Client: The target is an archaeal class II aldolase/adducin N-terminal domain-containing protein.

Target sequence: MQRYYDEILRYADLDNKRAVVMILRNLYNKGLITPRSGNVSFVSNNVDVMKKYGKVIWITPKGKPKILVTEQDLVPVTIDGIPLSDLVPSTELPMHLLCYQRTNAKALVHAHSPYTLLAAELEVLTDDNLKEYYETKYLIGSSVTIIERYEPGSEELAVRVSEALSKSNIAVLLGHGVVAKGENPWVALDRVEVLEMLSKILILKELFKSLSSTYMGPSHSSL

Starting minibinder: SFPKELLEALIDRADASLEEIKNLPGKKVSPKDVLKPFYLAAVIFVIFLFDNVTDDNAEDVAEIIKELIKATRKFREKVKKIIEEEEKKKR

Consultant: All structures and binding outcomes here are computed predictions, not measurements.

Client: What does T54I/I69V do to the binder?

Consultant: It ranks far worse than the starting design. Binder loop residue T54 only grazes target P114, while I69 in helix 3 rests against target S210. The variant has no reliable placement on the target, and neither mutation can be singled out.

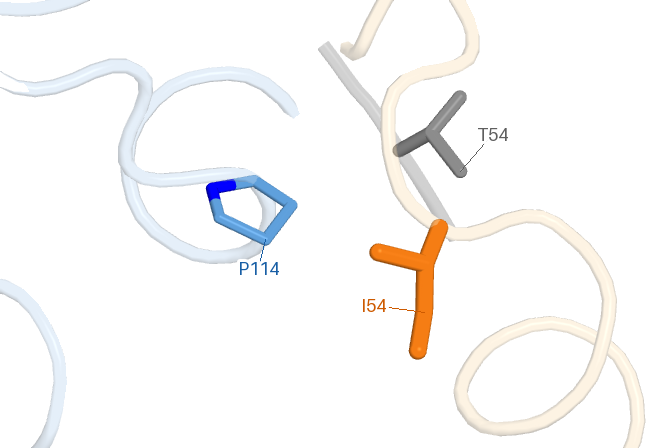
T54I near target P114, overlaid on the parent's pose, with the old side chain gray, the new one orange and target residues blue. Throughout, dashed lines are the polar contacts of just the one model drawn; the text counts only contacts that most of the models share.

Client: How about K32V/I65V?

Consultant: The calculation disfavors it. Binder K32 in helix 2 has no consistent partner, whereas I65 in helix 3 lies against target L118 and L122. A shorter valine may loosen that hydrophobic packing, but the new complex is too uncertain to tell.

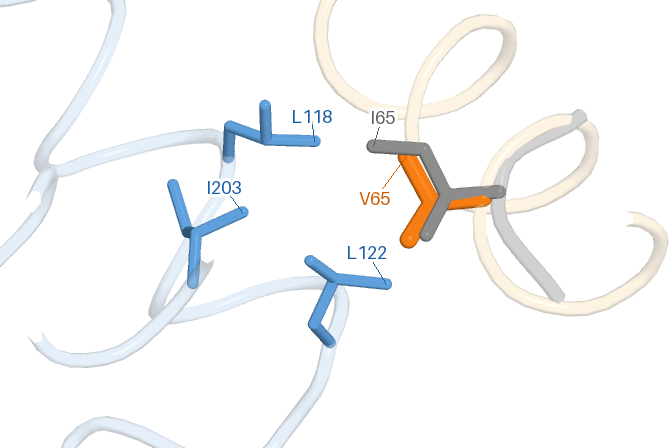
I65V with target L118, L122 and I203.

Client: And E59D/L68F, both in helix 3?

Consultant: It ranks about level, so the parent sequence stays. D59 keeps the salt bridge to target R149 and no longer presses against the similarly charged target E121. Binder L68 hardly reaches target L207, while F68 meets both L207 and L211. However, the binder shifts: its V46 and I65 gain target F208 and L207, respectively, while its F50 and T72 lose target L118 and L211. The gains and losses may cancel.

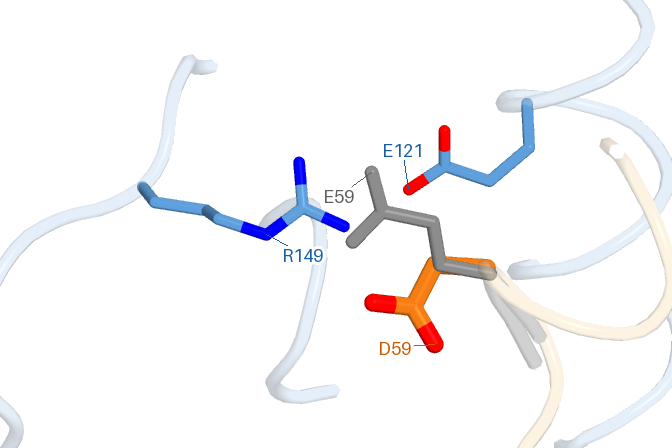
E59D with target E121 and R149.

Client: What happens with A62L?

Consultant: It is predicted to diminish binding sharply. Binder A62 in helix 3 sits against target E121 and L122, and with leucine no dependable complex emerges. The likely reason is that the surfaces approach closely here, leaving room for a methyl group and little more.

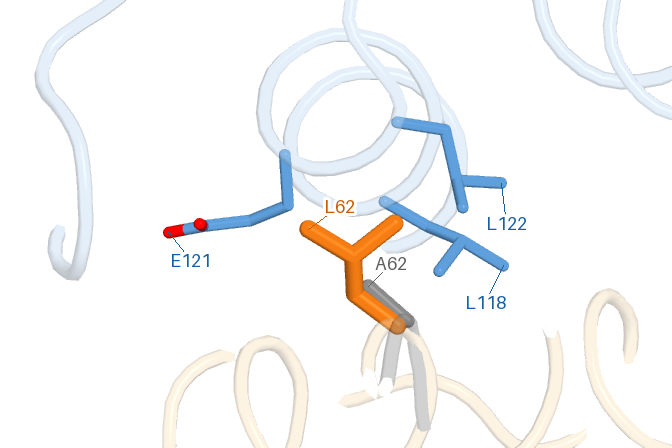
A62L overlaid on the parent's pose, with target L118, E121 and L122.

Client: What about A58F?

Consultant: This variant underperforms badly in silico. Binder A58, a helical turn before A62, nestles against target L117. Phenylalanine leaves the binding mode unresolved, which suggests that the ring is too large for the space, even beside a hydrophobic partner.

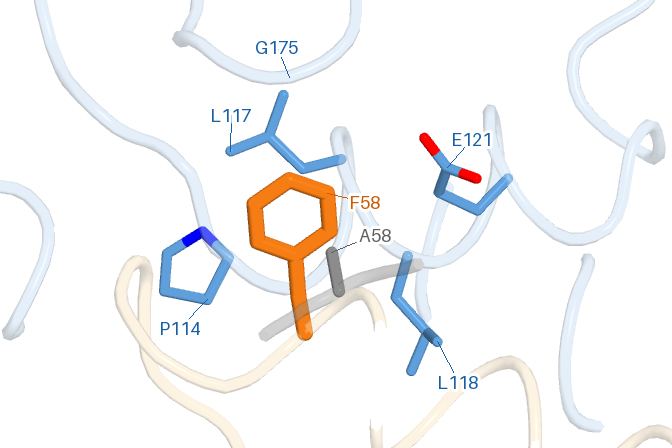
A58F with target P114, L117, L118 and E121.

Client: How does F50H/I69E fare?

Consultant: It is strongly disfavored by the calculation. Binder F50 in helix 2 lies among target Y115, L118, K200, I203 and L204, and its backbone hydrogen-bonds to Y115. Binder I69 touches target S210. Polar histidine in a largely hydrophobic patch and a charge at position 69 could both be costly to bury, but there is no trustworthy new pose to check.

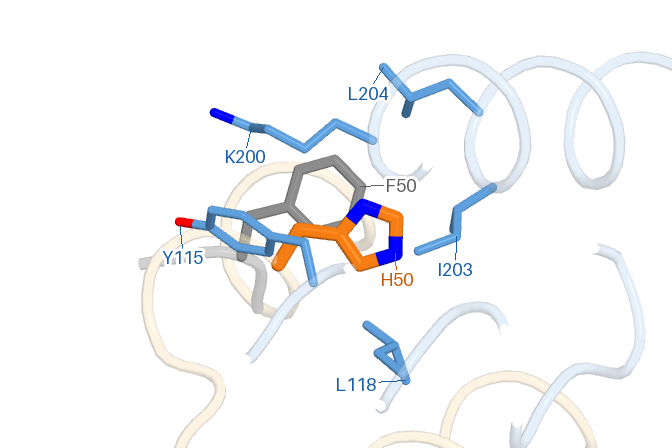
F50H overlaid on the parent's pose, with target Y115, L118, I203 and L204.

Client: And K32L/T54V?

Consultant: It ranks far below the parent sequence. Binder K32 has no stable target contact and T54 just brushes target P114, so the contacts do not explain why the variant cannot be placed reliably. Both variants that replace T54 remove its hydroxyl, which might help cap the start of helix 3, though neither changes it alone.

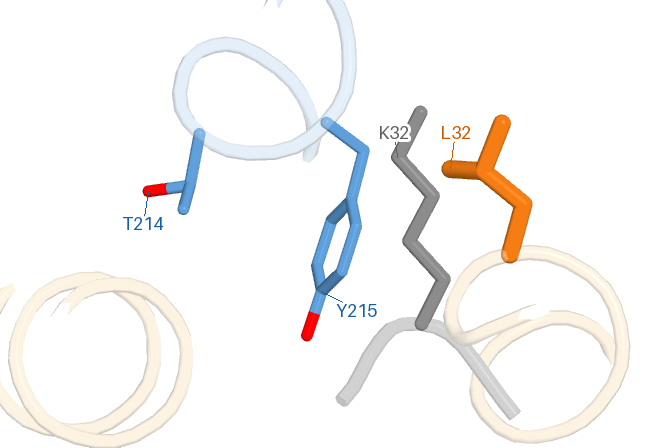
K32L with target T214 and Y215.

Client: What comes of A62L/I69L?

Consultant: A large drop in binding is predicted. In the parent sequence, A62 meets target E121 and L122, and I69 meets target S210; the variant gives no credible arrangement. A62L is already strongly disfavored alone, so this says little about I69L except that it offers no rescue.

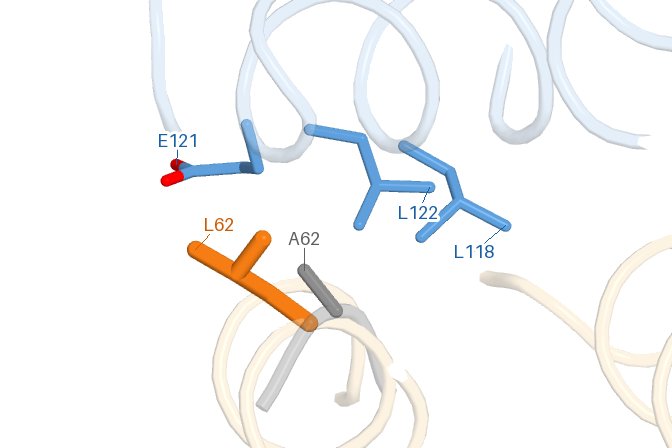
A62L superimposed on the parent's pose beside target L118, E121 and L122.

Client: What does Y39S do?

Consultant: It ranks better and becomes the parent sequence. Binder Y39 in helix 2 leans on target L211 and hydrogen-bonds to its backbone. Serine loses that bond but keeps the contact, while binder F38 gains target L211 and binder T72 gains target S210. Removing the bulky ring may let its neighbors settle closer.

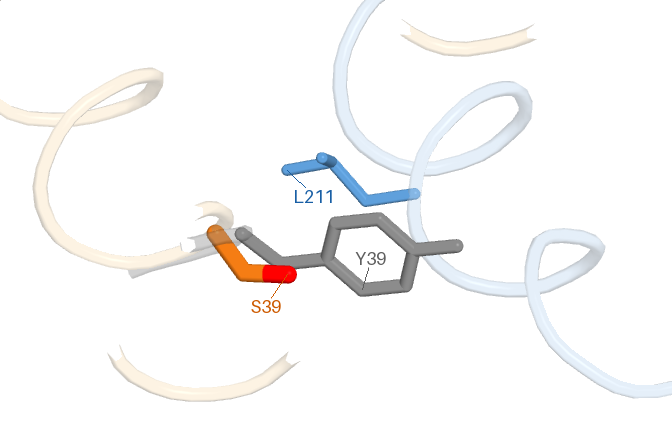
Y39S with target L211.

Client: How about V46L/V53F on that background?

Consultant: In silico, it underperforms by a wide margin. Binder V46 in helix 2 touches target L207, and V53 in the loop fits against target P114, Y115 and L118. Both mutations add bulk at occupied sites, so crowding is plausible, although the variant's geometry is uncertain and either could be responsible.

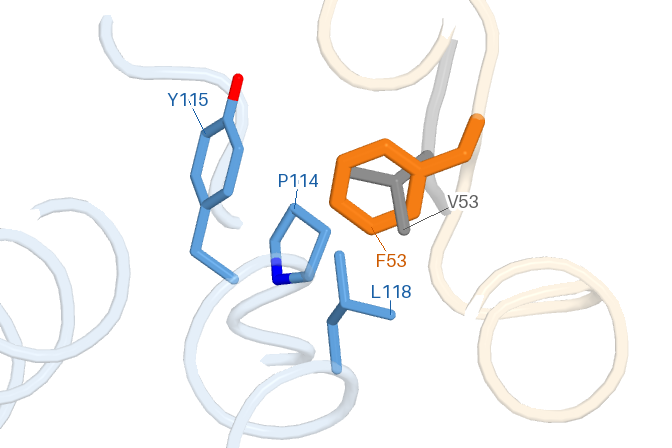
V53F with target P114, Y115 and L118.

Client: And E59V/A62H?

Consultant: The calculation heavily disfavors it. Valine cannot form binder E59's salt bridge to target R149, and histidine puts a ring where binder A62 meets target E121 and L122. No convincing complex results. That fits a size limit at position 62, though E59V may contribute.

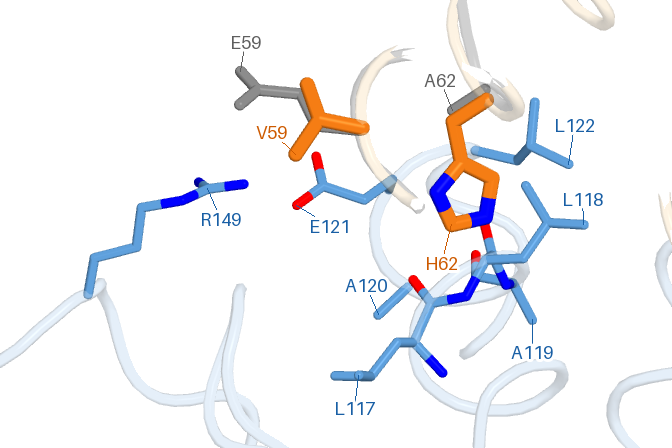
E59V/A62H overlaid on the parent's pose, with target L118, E121, L122 and R149.

Client: What is the outcome for L35A/D55I?

Consultant: It ranks worse. Shortening binder L35 in helix 2 leaves only a glancing contact with target T214, and binder F38 loses target L211. In helix 3, I55 still lies against target H112 but lacks the hydrogen bond that D55 makes to it. These effects cannot be separated here.

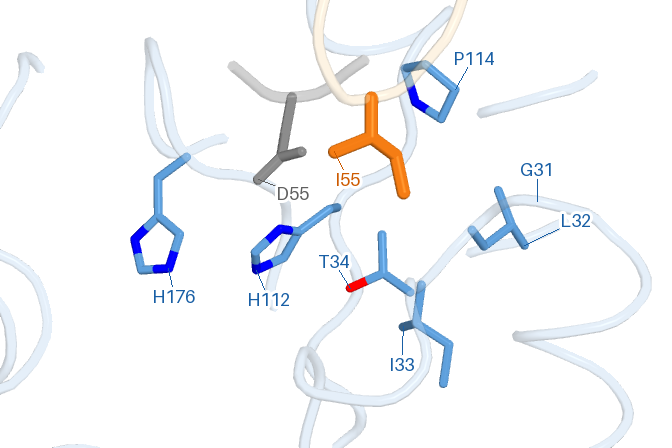
D55I with target residues including H112, P114 and H176.

Client: What about F38Y/D55A?

Consultant: This pair is predicted to boost binding, and both mutations join the parent sequence. Binder A55 touches target H112 without the hydrogen bond, and binder A58 gains target L118. Meanwhile, binder positions 38 and 39 lose target L211, V43 loses target F208, and T72 loses target S210. The contacts do not readily explain the gain, but the D55 hydrogen bond appears dispensable. The setback with L35A/D55I may therefore reflect isoleucine's bulk or the loss of L35.

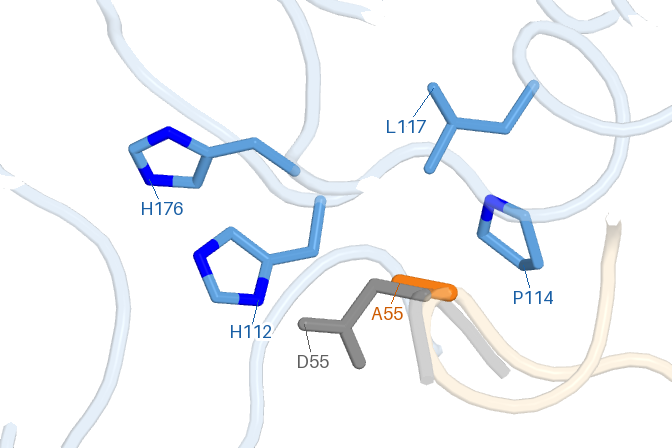
D55A with target H112, P114, L117 and H176.

Client: How does V43F/F50L compare?

Consultant: It outperforms the parent sequence in silico and replaces it. In helix 2, binder V43 has no lasting contact, whereas F43 just reaches target L211. L50 retains the backbone hydrogen bond to target Y115 and the packing with Y115 and I203, but loses L204; binder V53 also loses target P114. Leucine seems compatible with this hydrophobic patch, but the contacts leave the source of the improvement unclear.

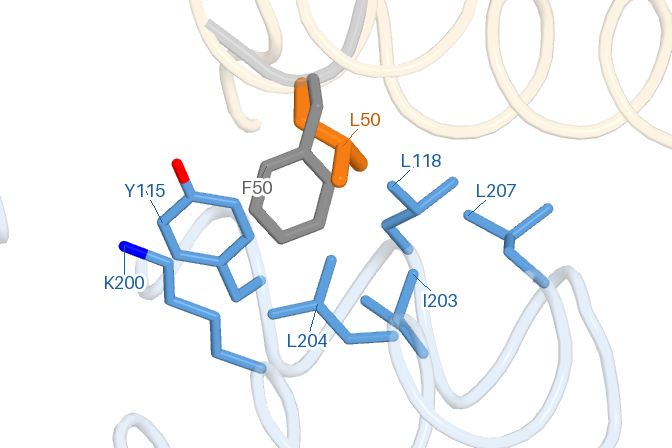
F50L with target Y115, L118, I203, L204 and L207.

Client: And K36E/V46A/E59Q?

Consultant: It is favored by the calculation, so all three carry forward. Binder Q59 stays against target E121 and trades the salt bridge with target R149 for a hydrogen bond, plausibly easing repulsion from E121 while keeping a polar link. Binder A46 still touches target L207, which binder F43 and L50 now reach too, perhaps because alanine makes room. In helix 2, E36 skims target S213 where K36 has no regular contact, and binder A58 loses target L118. No single mutation can take the credit.

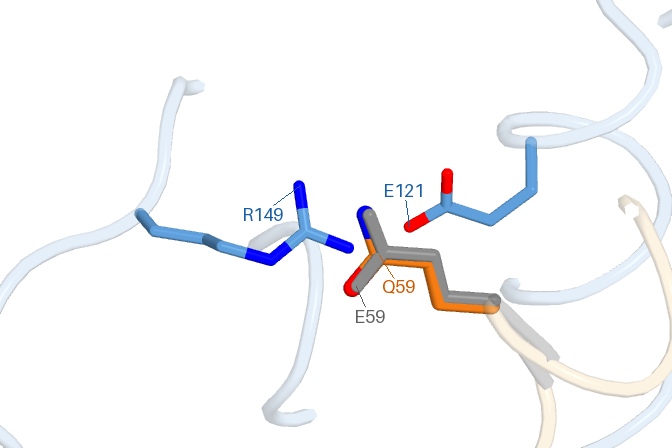
E59Q with target E121 and R149.

Client: What happens with L35K/L68M/T72I?

Consultant: It ranks much worse. Binder K35 loses L35's faint contacts with target S213 and Y215. M68 only brushes target L211, where L68 sits against it, while I72 keeps T72's contact with that residue. Binder L50 loses target L207, although A58 regains target L118. Looser packing around target L207 and L211 may matter, but these modest changes do not fully explain so large a drop.

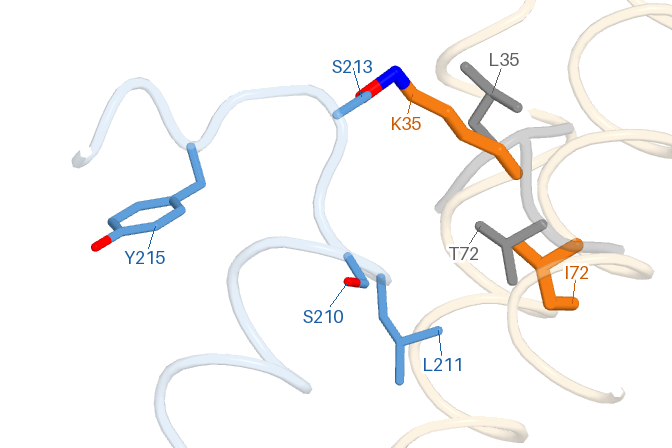
T72I and L35K with target S210, L211, S213 and Y215.

Client: Which design is best overall?

Consultant: The one carrying K36E/F38Y/Y39S/V43F/V46A/F50L/D55A/E59Q. It ranks far better than the starting design, and its interface is predicted with confidence.

Final sequence: SFPKELLEALIDRADASLEEIKNLPGKKVSPKDVLEPYSLAAFIFAIFLLDNVTADNAQDVAEIIKELIKATRKFREKVKKIIEEEEKKKR

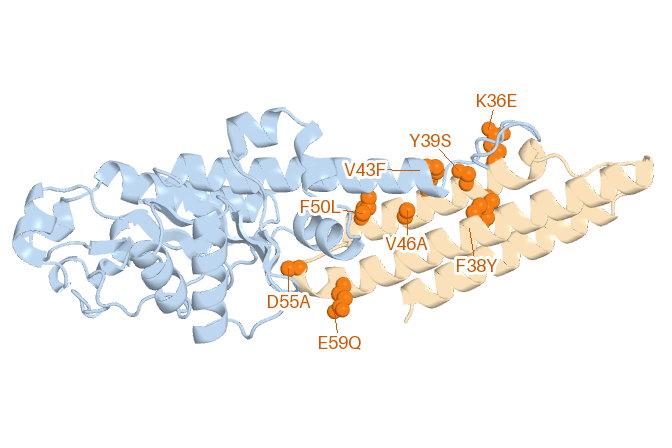
The whole final complex, with the target pale blue, the binder pale orange and side chains that differ from the start as orange spheres.

Client: So what does this target want from a binder?

Consultant: The predictions favor a mostly hydrophobic face, built from binder helices 2 and 3 and their connecting loop. In the final model, binder F43, A46 and L50 gather around target L207, with L50 also meeting target Y115, I203 and L204. Binder A42, F43, L68 and T72 surround target L211. The aliphatic binder residues V53, V61 and I65 cover target L118.

Polar groups complete the modelled interface. Binder Q59 offers a neutral hydrogen-bond partner to target R149 beside the acidic E121. Binder S39 bonds to the target backbone at L211 and S213, K66 does so at E121, and R76 at S210 and S212.

The clearest lessons, from single mutations, concern size: the predictions favor serine over tyrosine at binder position 39, and alanine over the bulkier replacements at 58 and 62. More tentatively, since these mutations come in combinations, they favor alanine at 55 and argue against enlarging 46 and 53, putting polar or charged residues at 50 and 69, shortening I65, or making T54 hydrophobic.